Shaping a minibinder against a GntR-type helix-turn-helix protein

A proline on a target loop sits between hydrophobic side chains and an exposed helical glutamate, marking where this site turns from oily to charged. The target is an HTH gntR-type domain-containing protein from Oscillospiraceae, possibly just one domain of it, and the binder has 72 residues. All structures and outcomes here come from computer predictions, not measurements.

Target sequence: MFSVDFMARQPLYEQIYLSAVNLISHGVLAPNEKLPPIRSVASELGINPNTVTKAYQMLEKDGYIYSTVGRGSFVSPNVDKFEERKKNALREVEKSIGTAIECGAGRKEITEILDKALMNGGLL

Starting binder: SDRLAEVRRLRPQLTEAEAVFINGRKVNIMLLVLIREALRRIEAGPEDVTEAEVARYRRIPAYVPRQERLRQ

The starting design is our first lead. Its second helix lays I29, M30, V33 and L34 across the target's I16, L29, P36, V41 and L45, while its third helix reaches the loop carrying target V28 and E33. Edits always refer to the binder, and each candidate is built on the current lead.

The first candidate, G24M with I29L, is flagged as probably far looser than the current lead. Binder G24 is a loop residue without steady contact, while I29 rests against target Q15, I16 and L45. The variant has no reliable placement, so either lost glycine flexibility or the differently branched leucine could be responsible.

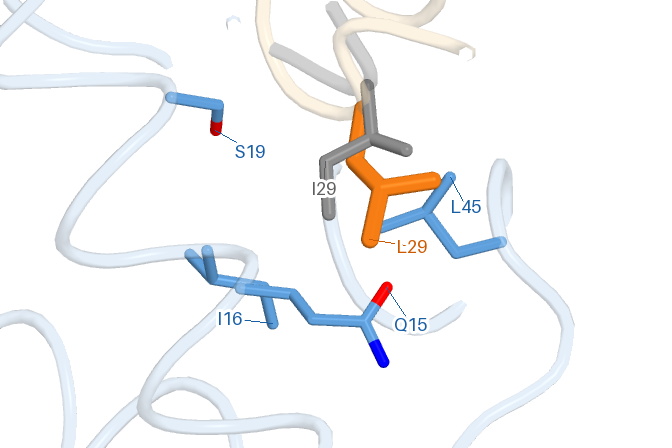
I29L beside target Q15, I16, S19 and L45, with the old side chain gray, the new one orange and target residues blue. Each close-up shows one of several predicted models, with close polar atoms joined by dashes; the text follows the consensus of the predictions, so the two can differ.

R40Q with Q67E is expected to leave the complex about as strong as before. On the second helix, the salt bridge from binder R40 to target E44 becomes a hydrogen bond, which apparently serves comparably. Position 67, on the third helix, makes no lasting contact either way. The starting design stays the lead.

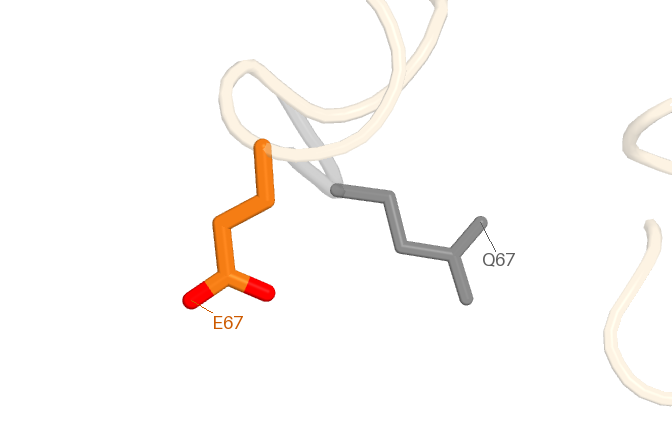
Q67E, with the old binder laid onto the new pose and no target residue close enough to draw.

For R25P, I29L, M30F and R56L, the predicted outcome is a gain of affinity. Binder F30 keeps methionine's contacts with target I16, S19, A20 and P36, extends to L23, L29, L35 and Y56, and hydrogen-bonds to S19 through its backbone. Binder L29 and L56 only graze the target, and P25 has no steady contact. A ring filling the hydrophobic pocket is a plausible cause, though no edit is isolated. All four are carried forward.

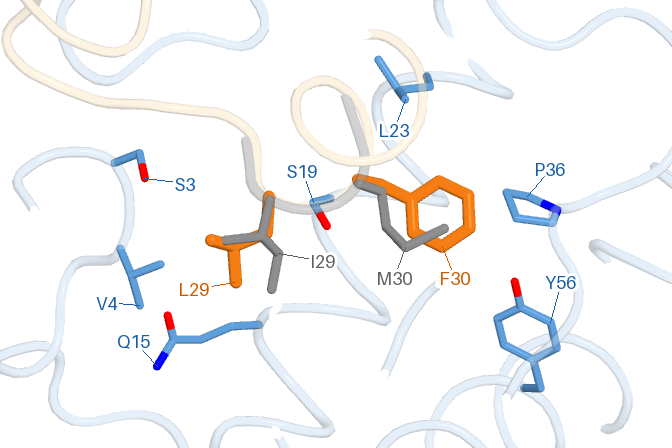
M30F and I29L among target Q15, S19, L23, P36 and Y56.

If L31V, R36I, E37Q and R66E are applied, predicted binding drops sharply. In the current lead, binder L31 meets target L23, R36 and E37 lie against E44, and R66 touches L124. Glutamine should relieve the charge repulsion at 37, so the other edits may outweigh it, but the model offers no dependable pose to check.

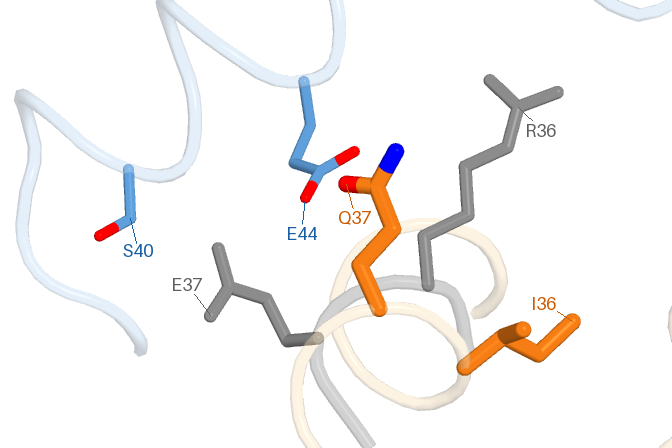
E37Q and R36I near target S40 and E44, overlaid on the earlier design's pose.

Predicted affinity after E37L and D48G stands above that of the current lead. Binder E37 holds a negative charge beside target E44; leucine removes it and settles against P36, S40 and E44, while binder R40 also nestles onto E44. Loop position 48 stays clear of the target, making leucine the likelier contributor. Both edits join the lead.

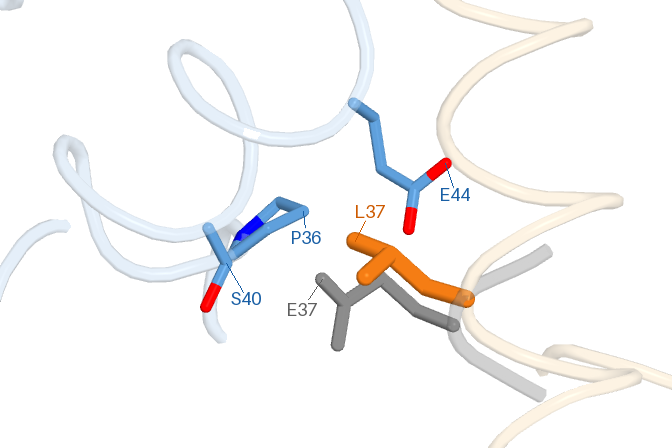
E37L with target P36, S40 and E44.

L56Y with R59H is flagged as probably much looser. On the third helix, binder L56 leans on target E33, while R59 forms a salt bridge with E33, lies along V28 and hydrogen-bonds to its backbone. Histidine is shorter and mostly uncharged, so it may fail to span these partners, although the complex is too uncertain to show this.

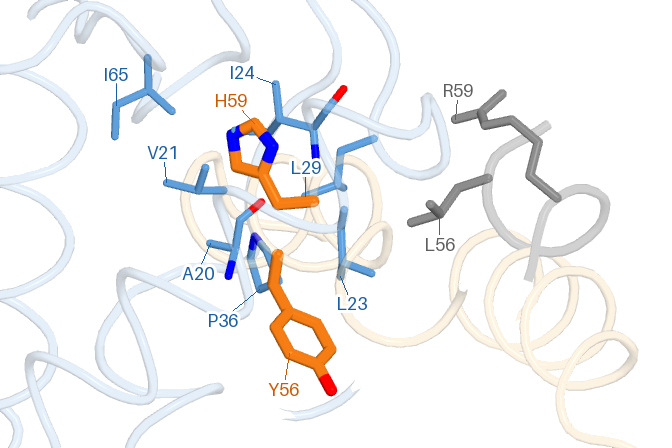
R59H and L56Y on the earlier design's pose, with target residues including L23, I24, L29 and P36.

F30M with L56R is expected to weaken the complex greatly. Both edits restore starting residues, taking the ring out of the pocket and putting arginine back beside target E33, and no trustworthy pose results. Notice that binder M30 now neighbors L29 instead of its original I29, as in the first candidate.

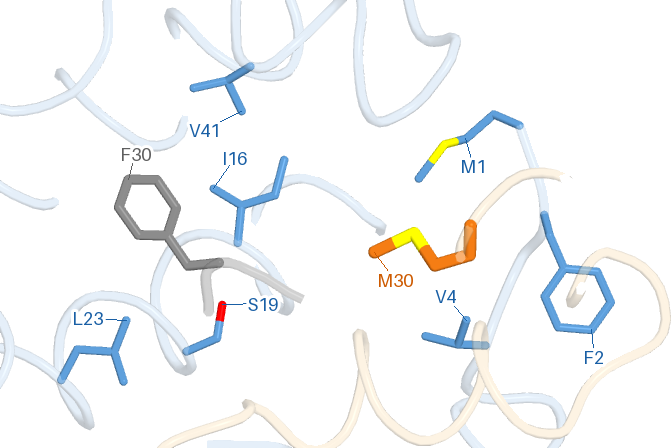
F30M on the earlier design's pose, near target I16, S19, L23 and V41.

For P25T and R59K, the prediction is a large loss of affinity, with no settled pose. Binder P25 only brushes target V4 but may stiffen its loop. Lysine keeps the charge at 59, yet lacks arginine's broad guanidinium group, which can engage target E33 and the V28 backbone together. Either change could matter.

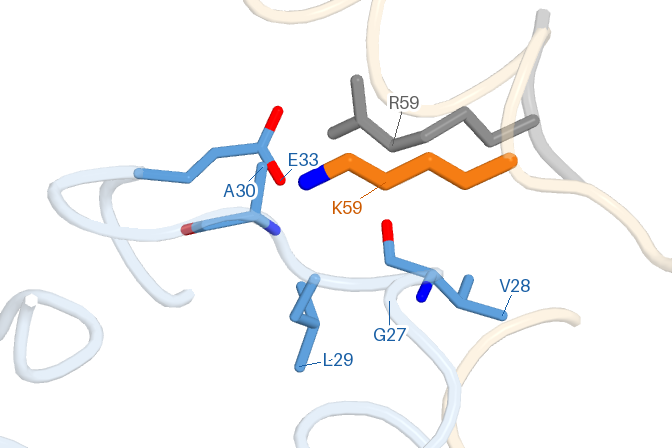
R59K on the earlier design's pose, beside target G27, V28, L29, A30 and E33.

If V27L and F30M are applied, modelled binding falls steeply and the binder's placement becomes unreliable. Binder V27 sits in a loop without regular target contact, so suspicion falls on the pocket, where methionine again sits next to binder L29.

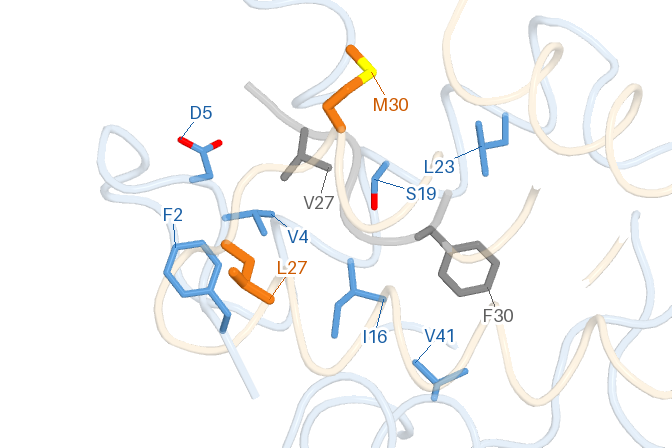
F30M and V27L on the earlier design's pose, near target V4, I16, S19, L23 and V41.

Predicted affinity after L37G, L56V, R59V and Q67E stands far below that of the current lead. Glycine removes the side chain covering target P36 and can loosen a helix, the valines shorten the reach toward target E33, and position 67 skims the target's C-terminal end. Without a credible pose, these effects cannot be separated.

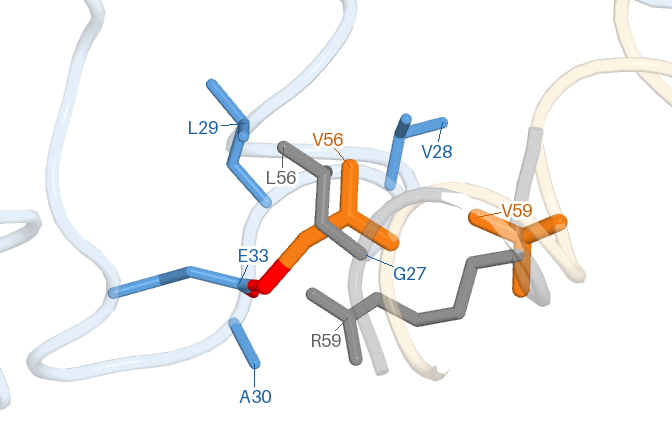
R59V and L56V beside target G27, V28, L29, A30 and E33.

The combination of N28R, F30V, L56F and L70F is flagged as probably far looser. Binder N28 hydrogen-bonds to target N22 and the S19 backbone, a close fit that long arginine may spoil. Valine offers the pocket much less bulk, while the new rings enlarge residues touching target E33 and L118. The model cannot place this variant with confidence.

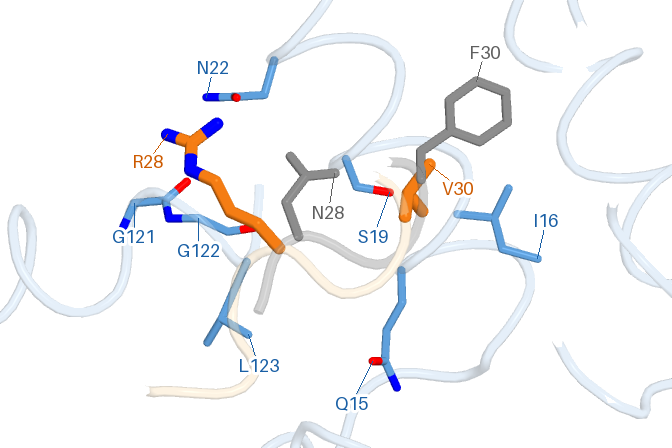
F30V and N28R on the earlier design's pose, near target I16, S19, N22 and L123.

R36H with R59W is expected to weaken the complex severely, leaving no convincing pose. Binder R36 hardly reaches target E44, so the likelier cost is at 59, where tryptophan brings bulk but no positive charge to pair with target E33.

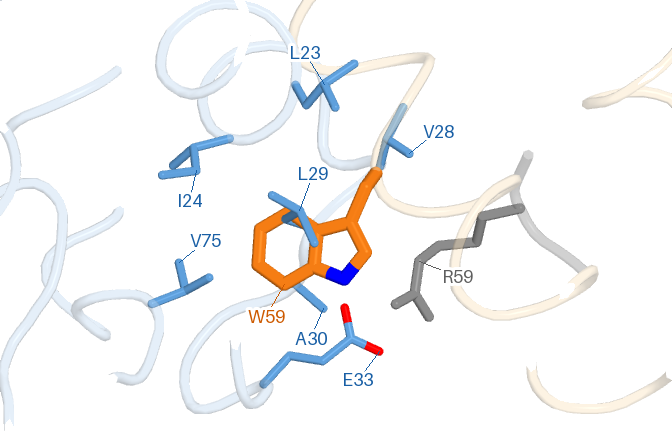
R59W on the earlier design's pose, near target L23, V28, L29 and E33.

For Q67E and R71W, the computed outcome is a large loss of affinity and an unresolved pose. Binder Q67 and R71 make only glancing contact around target M119, and Q67E was tolerated earlier in another background. The contacts do not explain this result.

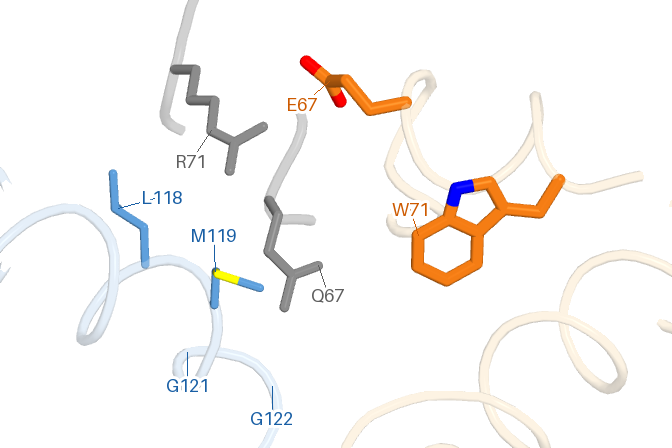
Q67E and R71W on the earlier design's pose, beside target L118, M119, G121 and G122.

If F30M and R59Q are applied, predicted binding goes down heavily. The pocket loses its ring, and neutral glutamine cannot form the salt bridge to target E33. No reliable complex emerges, and either edit might suffice.

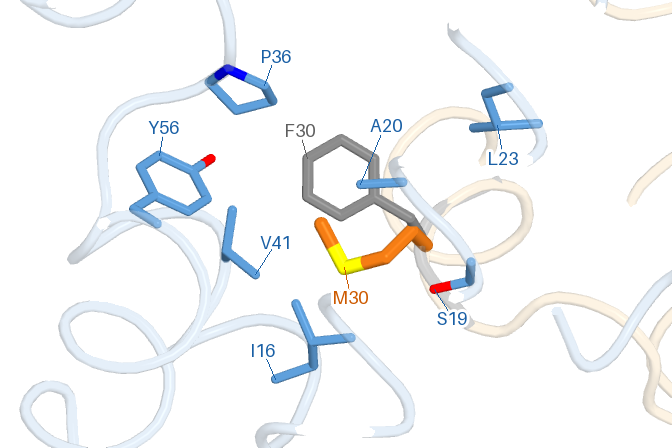
F30M on the earlier design's pose, among target I16, A20, L23, P36 and Y56.

Modelled affinity after R40K and R59V stands far below that of the current lead. Here the new contacts can be read. Binder K40 preserves the salt bridge to target E44, whereas V59 still touches target V28 but loses both the backbone hydrogen bond and the salt bridge to E33. Binder F30 also loses its hydrogen bond to target S19. This suggests that R59 matters for its polar contacts.

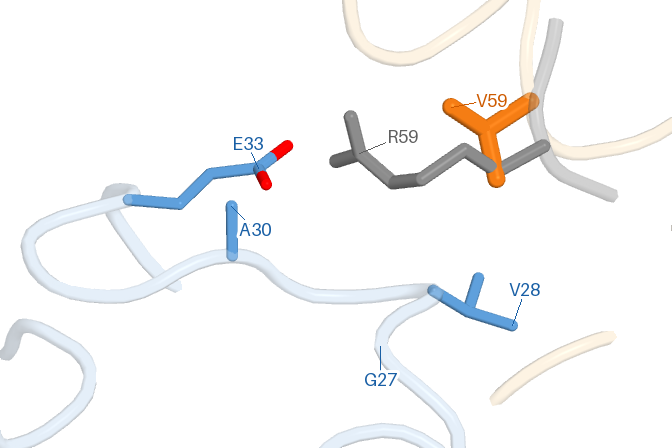
R59V beside target G27, V28, A30 and E33.

N28W with R71K is flagged as probably much looser, with no dependable placement. The edit at 71 is conservative and peripheral. At 28, a large ring replaces the small amide that hydrogen-bonds to target S19 and N22, making this the more plausible cause.

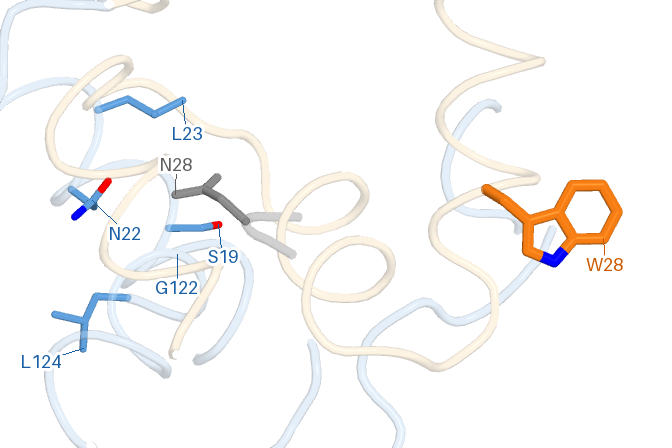
N28W on the earlier design's pose, near target S19, N22, L23 and L124.

The set L29I, F30M, L37E and L56R is expected to leave binding essentially unchanged. All four restore starting residues. Binder M30 covers less of the pocket and E37 has no steady contact, but I29 regains target I16 and L45, and R56 rests on E33. Isoleucine may compensate for the missing ring, since M30 fares badly whenever it neighbors binder L29. The tie also cautions against crediting earlier gains to F30 or L37 alone. The lead is kept.

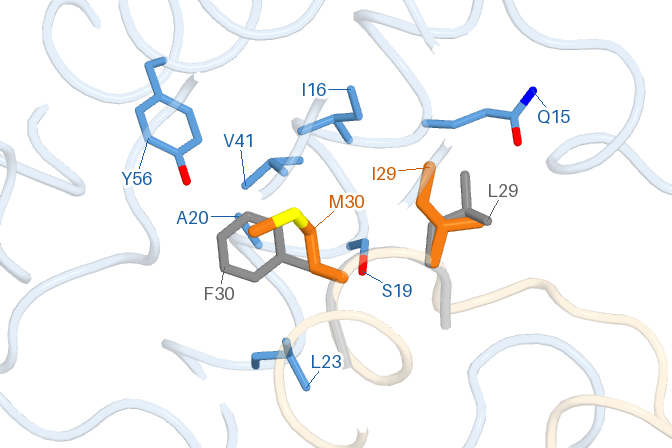
F30M and L29I among target Q15, I16, S19, L23, V41 and Y56.

For F30A, L34Y, A52N and R66K, the predicted outcome is a large loss of affinity. Alanine would leave the pocket mostly empty, and tyrosine may crowd the spot where binder L34 meets target L29 and P36. Binder A52 and R66 lie at the margins, by target E33 and H26. The pose is too doubtful to assign blame.

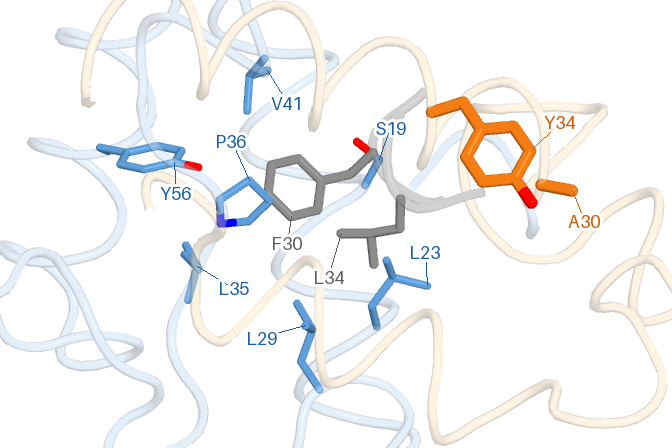
F30A and L34Y on the earlier design's pose, near target L23, L29, L35, P36 and Y56.

If P61V and E68D are applied, predicted binding goes up. Neither third-helix position contacts the target steadily before or after, and binder N28 even loses its hydrogen bond to the target's S19 backbone. These contacts do not account for the gain, though replacing proline may steady the helix carrying binder R59 and Y63. Both edits are kept.

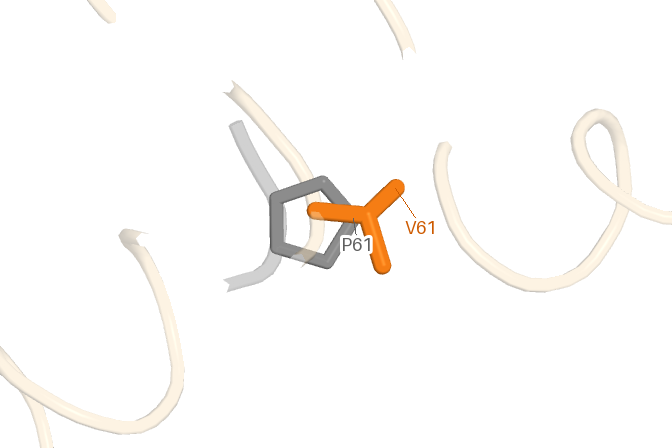
P61V, with no target residue close enough to draw.

This last candidate is the best overall, carrying R25P, I29L, M30F, E37L, D48G, R56L, P61V and E68D. It has a confidently modelled interface and is predicted to bind far better than the start.

Final binder: SDRLAEVRRLRPQLTEAEAVFINGPKVNLFLLVLIRLALRRIEAGPEGVTEAEVALYRRIVAYVPRQDRLRQ

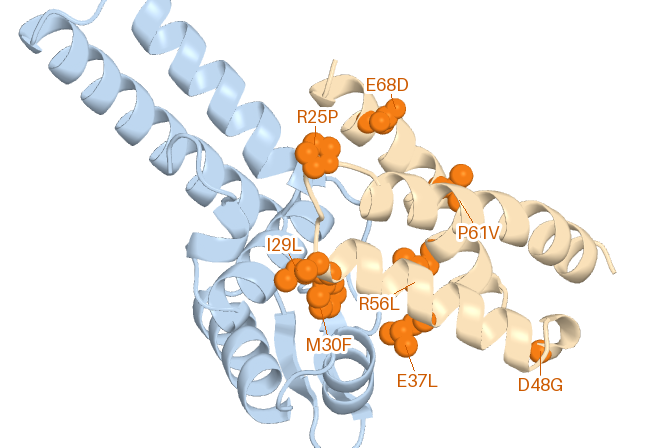
The final complex, with the target pale blue, the binder pale orange and side chains that differ from the start as orange spheres.

The predictions favor a hydrophobic core with polar anchors around it. Binder position 30 should fill the pocket around target I16, A20, L23 and P36, using phenylalanine alongside leucine at 29, or methionine alongside isoleucine. Binder L31, V33 and L34 extend that hydrophobic face. Leucine suits position 37, although glutamate is tolerated in some company, and position 40 appears to accept a charged or neutral hydrogen-bond donor for target E44.

At the edges, the predictions favor arginine at 59 for target E33 and the V28 backbone, and asparagine at 28 for target N22 and the C-terminal tail. Binder Y63, never varied, also hydrogen-bonds to target N22. Avoid replacing R59, putting bulky residues at 28, placing small ones at 30, or pairing binder M30 with L29. Every such candidate is predicted to bind far worse, though each carries other edits too.